Mutating a minibinder against ComGF

The target is ComGF, a minor pilin of the competence type IV pilus of Staphylococcus simulans.

Target sequence: PLFKSVKTVNKHMDDASLCHYEFFAQDISREIKHIPIDKINVSNRRITLQEDSKQTAYIFSNRKIYKNINSRGNITLIQDISDFKVTKIDDKYLKVEMTLIENEEKYYKVLYL

Starting binder sequence: SKYRKAAKFWYERLFELLEIEGKSEEIKKIKALYDRYLEKIANDKKKFLEFKKELMDVRMEALEQ

Predicted complex (target, then binder):
């Protein structure tokens, strides 16, 4: 089947800014991949993954998402975030919603994990 | 350039993550990549995207360990 290009103007964050979102999305997607849902704790401000002796946290604070491992590091993965909401759905997967700000414009992103 | 800034951001963040995880060989790899690409990236989007892909490949290998 022939794939037609969509005419939707993809007014997107420029490539350099988008890469920060990609870095976050890729990191959490890989960290969570093999963790049972009952080892994932969720709030609107924090996602905590428990894997044996390793605890990984993604924390939304001060318009940024920080990552730490066993409470060390607090590494900023992405910034300029105005909203962050995490929902655990049916004890099966996560829906992560976030709003990114670039040049005073809002970009809504959804990630299913 | 904005691409050089983005490359620096990715490199520094990945370096910190690998440090915390004790991934010294992967740190060596991304240092070599950064040194190789730093001057090439300046206003060259294609070189930035190549660099990003190379870094992410190292990240994926580290996560699989």
């Amino acid at each position: 089947p022939l794939f037609k290009s969509v005419k939707t103007v993809n007014k997107h964050m420029d490539d350099a800014s988008l890469c920060h979102y990609e870095f976050f999305a890729q990191d959490i997607s890989r960290e969570i991949k093999h963790i049972p849902i009952d080892k994932i704790n969720v709030s609107n401000r924090r996602i905590t993954l428990q894997e044996d002796s390793k605890q990984t946290a993604y924390i939304f604070s001060n318009r940024k998402i920080y990552k730490n491992i066993n409470s060390r590091g607090n590494i900023t993965l992405i910034q300029d975030i105005s909203d962050f909401k995490v929902t655990k759905i049916d004890d099966k997967y996560l829906k992560v919603e976030m709003t990114l700000i670039e040049n005073e414009e809002k970009y809504y992103k959804v990630l299913y994990l | 350039s904005k691409y050089r800034k983005a490359a620096k951001f990715w490199y520094e963040r990945l370096f910190e993550l690998l440090e915390i995880e004790g991934k010294s060989e992967e740190i060596k790899k991304i240092k070599a990549l950064y040194d190789r690409y730093l001057e090439k990236i300046a206003n060259d989007k294609k070189k930035f995207l190549e660099f990003k892909k190379e870094l992410m490949d190292v990240r994926m290998e580290a996560l699989e360990q």

All structures and outcomes here are computed predictions, not measurements, and real binding may differ.

Problem: How does A6Q, in the binder's first helix, compare with the starting design?

Solution: It scores above the start and becomes the working design. Alanine rests against target A16, whereas the longer glutamine reaches target D15 and C19, which may explain the gain. Elsewhere, binder K2 moves its salt bridge from target D14 to D15, which binder K45 releases. Binder W10 gains contact with target Q26, and binder R13 forms a hydrogen bond to the backbone of target T76.

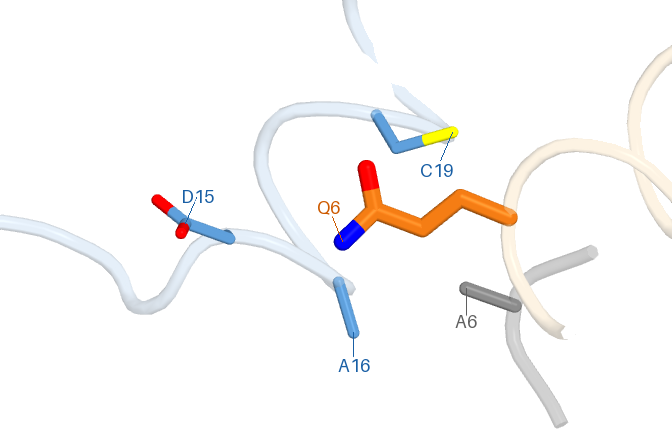
A6Q beside target D15, A16 and C19, with the old side chain gray, the new one orange and target residues blue. These views use one predicted model apiece and draw its polar contacts as dashes; the text counts only contacts that most of the models share.

Problem: What happens when F9H puts a more polar ring in helix 1?

Solution: The variant scores far below the working design and is dropped. Phenylalanine lies against target H20 and F23, but with histidine the binder cannot be placed reliably. A polar ring may be a poor partner for the nonpolar face of target F23.

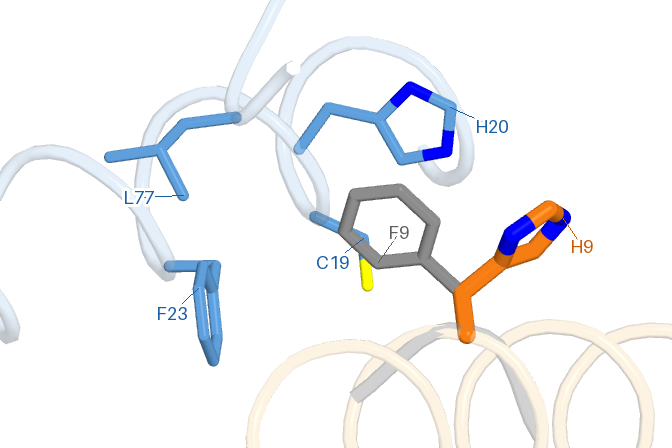
F9H laid onto the earlier design's pose, with target C19, H20, F23 and L77.

Problem: How does the binder fare with R13S, a turn further along helix 1?

Solution: It scores far below the working design, so arginine stays. Arginine leans on target F23 and hydrogen bonds to the backbone of target T76. Serine is probably too short to do either, and the predicted binding arrangement becomes uncertain.

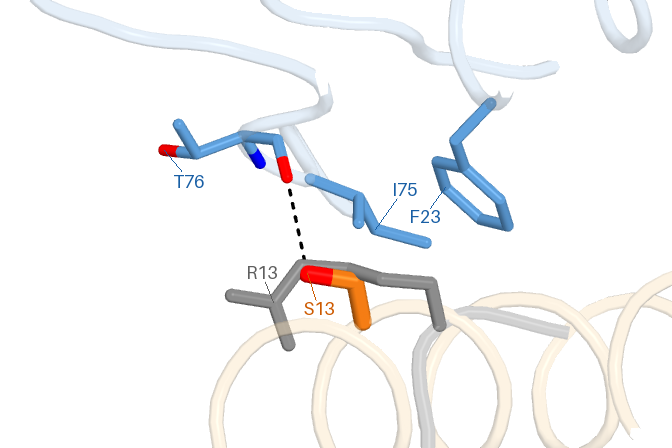
R13S with target F23, I75 and T76.

Problem: What does F9L do, exchanging the ring for a nonpolar aliphatic side chain?

Solution: Leucine scores far below phenylalanine and is not kept. The ring's packing on target H20 and F23 gives way to a complex with no dependable geometry. Being nonpolar is evidently not enough here.

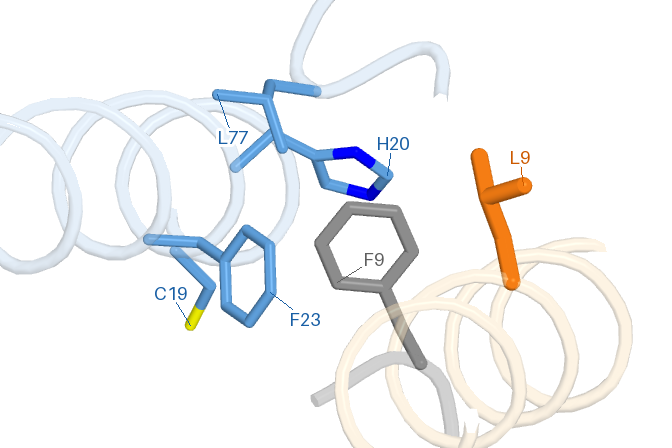
F9L with target C19, H20, F23 and L77.

Problem: Where does F9V, with its smaller, branched side chain, leave the design?

Solution: The variant scores about level with the working design, which retains F9. Valine touches target C19 and H20 instead of H20 and F23. Other contacts shift too: binder R59 gains a salt bridge to target D27, while binder K52 loses one to target E22. A ring is thus not essential, though the contacts do not explain why valine is tolerated and leucine is not.

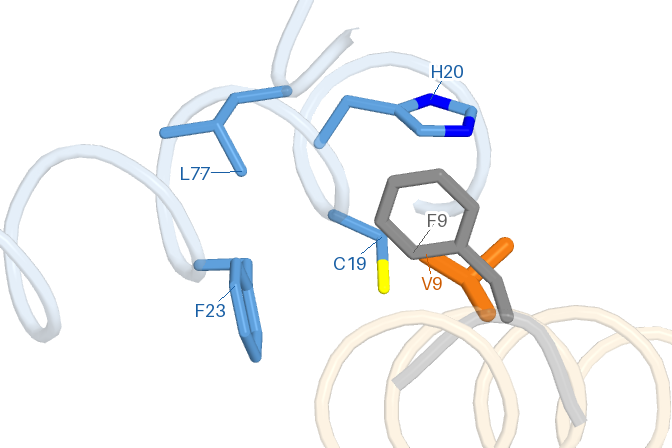
F9V with target C19, H20, F23 and L77.

Problem: What comes of R13K, which swaps one long, positive side chain for another?

Solution: Lysine scores above arginine and joins the working design. It preserves both the packing on target F23 and the hydrogen bond to the target T76 backbone. Set beside serine, this suggests that the position needs a long stem ending in a hydrogen bond donor. The advantage over arginine is unexplained, since binder W10 loses its hold on target C19 and binder I20 leaves target R72.

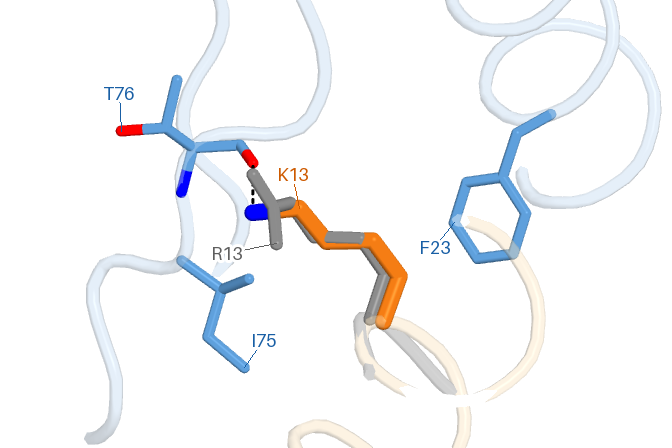
R13K with target F23, I75 and T76.

Problem: How does F48L, in the binder's third helix, affect the design?

Solution: It scores above the working design and is carried forward. Neither side chain touches the target consistently at this stage, so the effect is probably indirect, perhaps through how the helices settle. Binder W10 regains its hydrogen bond to the target C19 backbone, binder I20 returns to target R72, and binder R59 pairs with target D27.

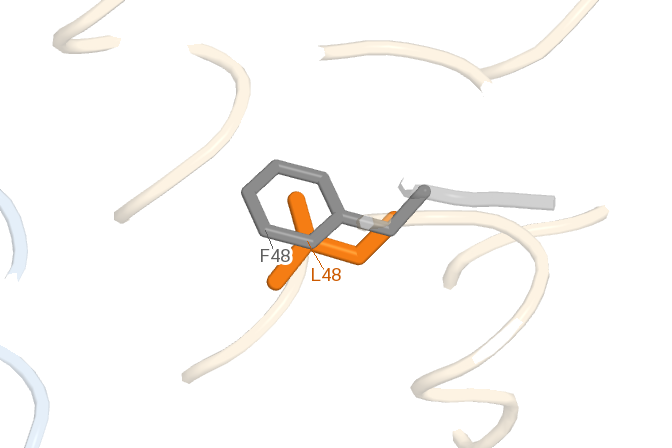
F48L, with no target residue close enough to be drawn.

Problem: What follows when R59I makes a charged position in helix 3 nonpolar?

Solution: This variant scores far below the working design and is discarded. Arginine forms salt bridges with target D27 and E31, despite the positive target K67 nearby. With isoleucine, no trustworthy placement emerges, plausibly because a short, nonpolar side chain leaves those acids without a partner.

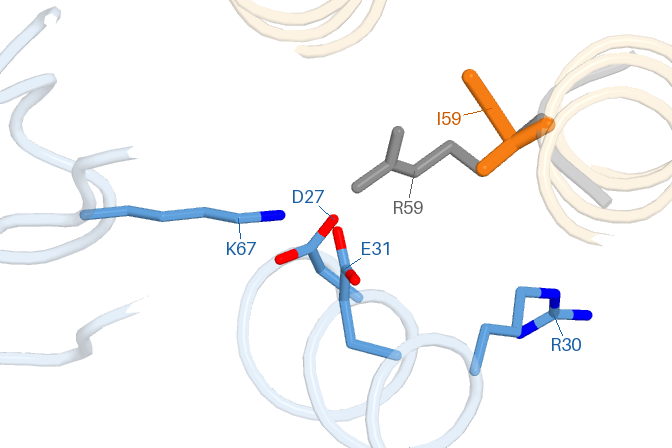
R59I laid onto the earlier design's pose, with target D27, R30, E31 and K67.

Problem: With R13K and F48L in place, what is the effect of Q6A, restoring the original residue?

Solution: The reversal scores below the working design, and Q6 remains. Both residues touch target C19, so the local contact does not explain the difference. Binder R59 loses its salt bridge to target D27, hinting that glutamine influences how the whole binder sits.

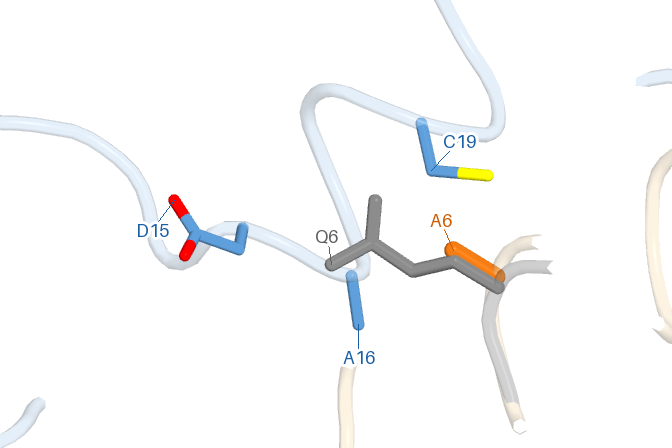
Q6A with target D15, A16 and C19.

Problem: How does M60Q, which brings an amide to helix 3, compare?

Solution: Scoring above the working design, it takes over that role. Methionine lies along target R30 and K33, whereas glutamine hydrogen bonds to R30. An amide oxygen can accept a hydrogen bond from arginine, which may suit this polar patch better than nonpolar packing does.

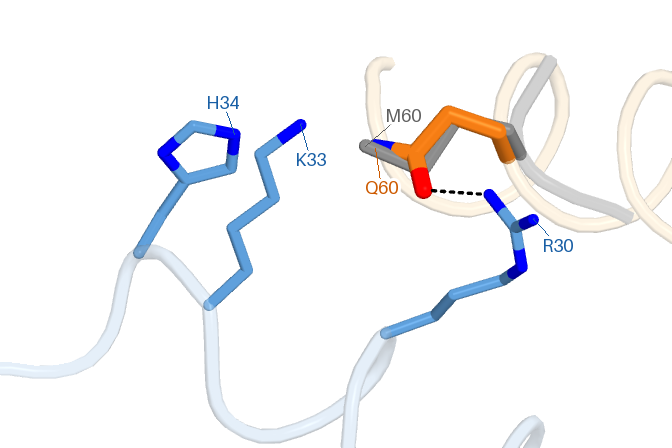
M60Q with target R30, K33 and H34.

Problem: What happens when Q6Y/L14M/K45G/R59E changes helices 1 and 3 together?

Solution: The combination scores far below the working design, and none of it is kept. Binder E59 gains a salt bridge with target R30 but puts negative charge beside target D27 and E31, arginine's former partners. Binder G45 lacks lysine's salt bridge to target D15, and glycine tends to destabilize helices. Binder Y6 keeps target C19 but loses A16, while binder M14, like leucine, only grazes target F23 and also brushes R30. Charge reversal at position 59 is a likely contributor, but no mutation is isolated here.

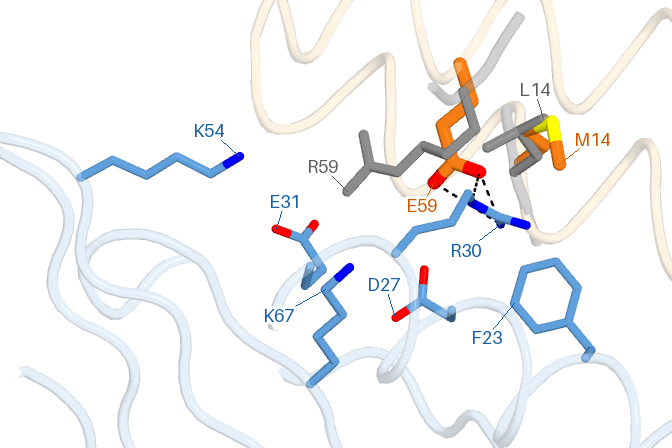
R59E and L14M with target F23, D27, R30, E31, K54 and K67.

Problem: What happens when W10F/F15V/E16Q/E26F changes helices 1 and 2 together?

Solution: This set scores above the working design, and all four mutations are adopted. Binder F10 keeps tryptophan's packing against target C19, E22 and F23, but gives up target Q26 and, lacking a ring NH, the hydrogen bond to the C19 backbone. Binder Q16 rests on target I75 as glutamate does, now without a charge beside that nonpolar residue. Binder positions 15 and 26 make no lasting target contact before or after. Target F23 gains packing from binder L14 and loses it from binder M56, and binder R59 loses its bridge to target D27. No single mutation can take the credit.

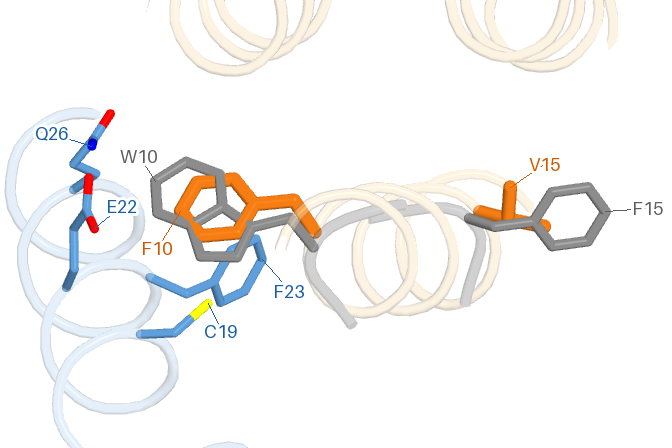
W10F and F15V with target C19, E22, F23 and Q26.

Problem: How does the design respond to L17E, an acid in helix 1?

Solution: Glutamate scores far below leucine, which stays. Leucine nestles against target K67 and I75, and without it the prediction finds no convincing way to dock the binder. Although an acid could in principle pair with that lysine, burying a charge beside the isoleucine probably costs more than it returns.

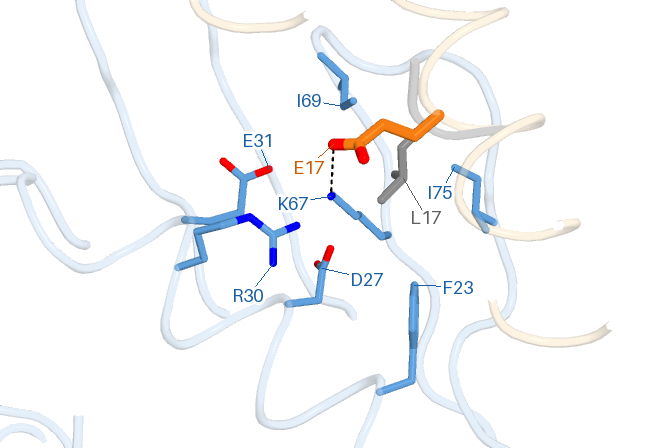
L17E with target F23, D27, R30, E31, K67, I69 and I75.

Problem: What does Q60H do, replacing the helix 3 amide with a polar ring?

Solution: It scores below the working design and is set aside. Glutamine's hydrogen bond to target R30 disappears, and histidine only skims target R30, K33 and H34. The stiffer ring may be unable to position an acceptor where the amide does.

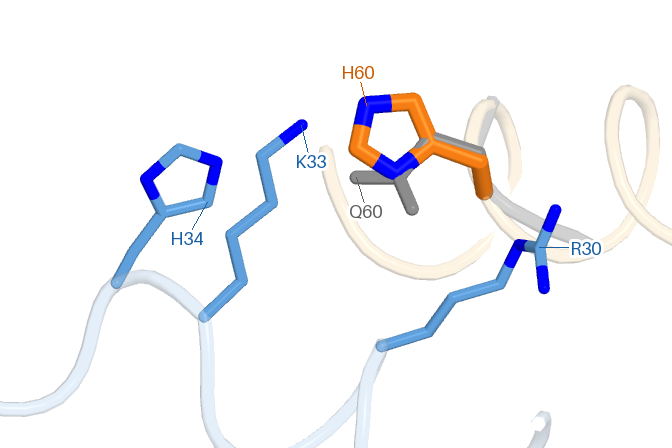
Q60H with target R30, K33 and H34.

Problem: And what of Q60D, with a negative charge at the same position?

Solution: Aspartate scores below glutamine, so Q60 is retained. The hydrogen bond to target R30 becomes a salt bridge, and binder D57 pairs with that arginine too. However, binder L14, L17 and I20 lose their packing on target F23, I75 and R72, respectively. The shorter acid may draw helix 3 inward at the expense of helix 1.

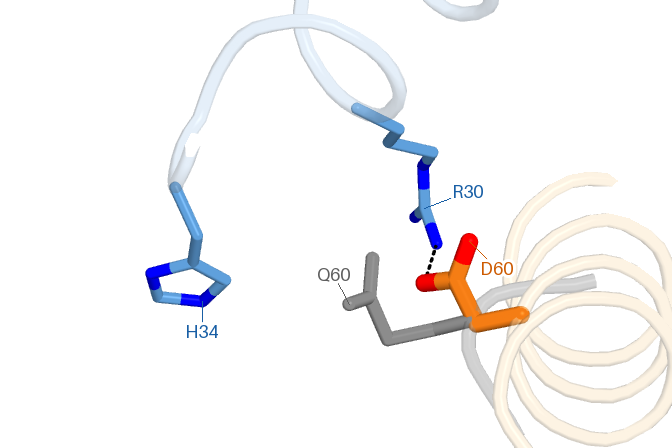
Q60D with target R30 and H34.

Problem: How does R59Q, polar but uncharged, fare in helix 3?

Solution: The variant scores below the working design, leaving R59 in place. Glutamine hydrogen bonds to target D27 and touches R30, but arginine's salt bridge to target E31 is gone, as is binder L63's contact with that acid. The drop is milder than with isoleucine earlier, suggesting that a polar group partly substitutes for positive charge.

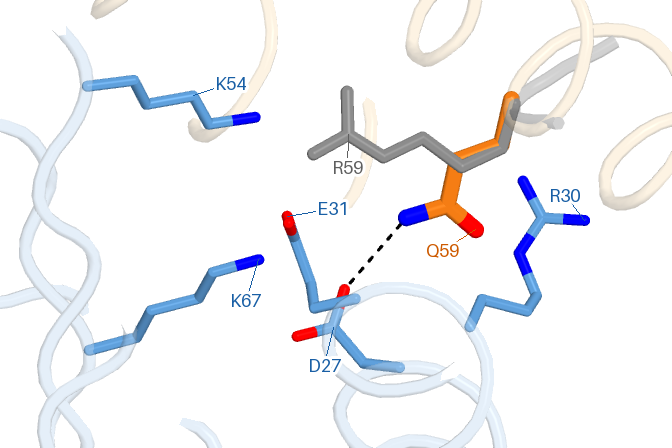
R59Q with target D27, R30, E31, K54 and K67.

The best design overall carries A6Q/W10F/R13K/F15V/E16Q/E26F/F48L/M60Q. It scores far above the start, and its interface is predicted with confidence.

Final binder sequence: SKYRKQAKFFYEKLVQLLEIEGKSEFIKKIKALYDRYLEKIANDKKKLLEFKKELMDVRQEALEQ

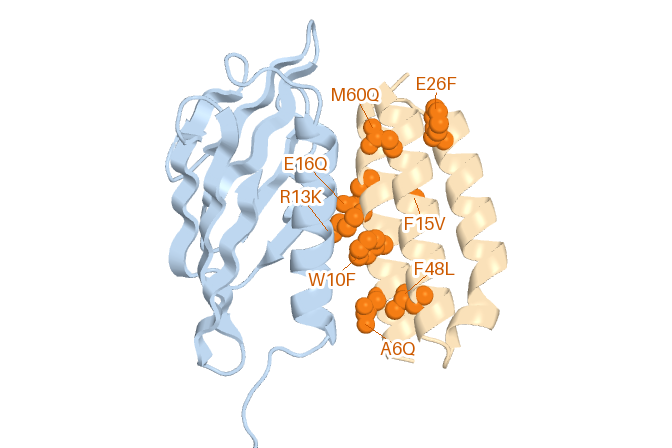
The whole final complex, with the target pale blue, the binder pale orange and side chains that differ from the start as orange spheres.

Against ComGF, the predictions favor a largely nonpolar face on helix 1. Binder F9 and F10 cover the target patch around C19 and F23, while binder L17 and I20 cover the one around target I75. Position 9 takes phenylalanine or valine, and position 6 prefers glutamine to alanine. Position 13 calls for a long hydrogen bond donor that spans target F23 and the T76 backbone, with lysine the best of those tried.

On helix 3, the predictions favor polar partners: arginine at binder position 59 facing target D27 and E31, and glutamine at binder position 60 for target R30. Leucine is preferred to phenylalanine at binder position 48, without steady target contact. The binder choices to avoid are histidine or leucine at 9, serine at 13, glutamate at 17, loss of the positive charge at 59, and histidine or aspartate at 60, even though aspartate offers a salt bridge.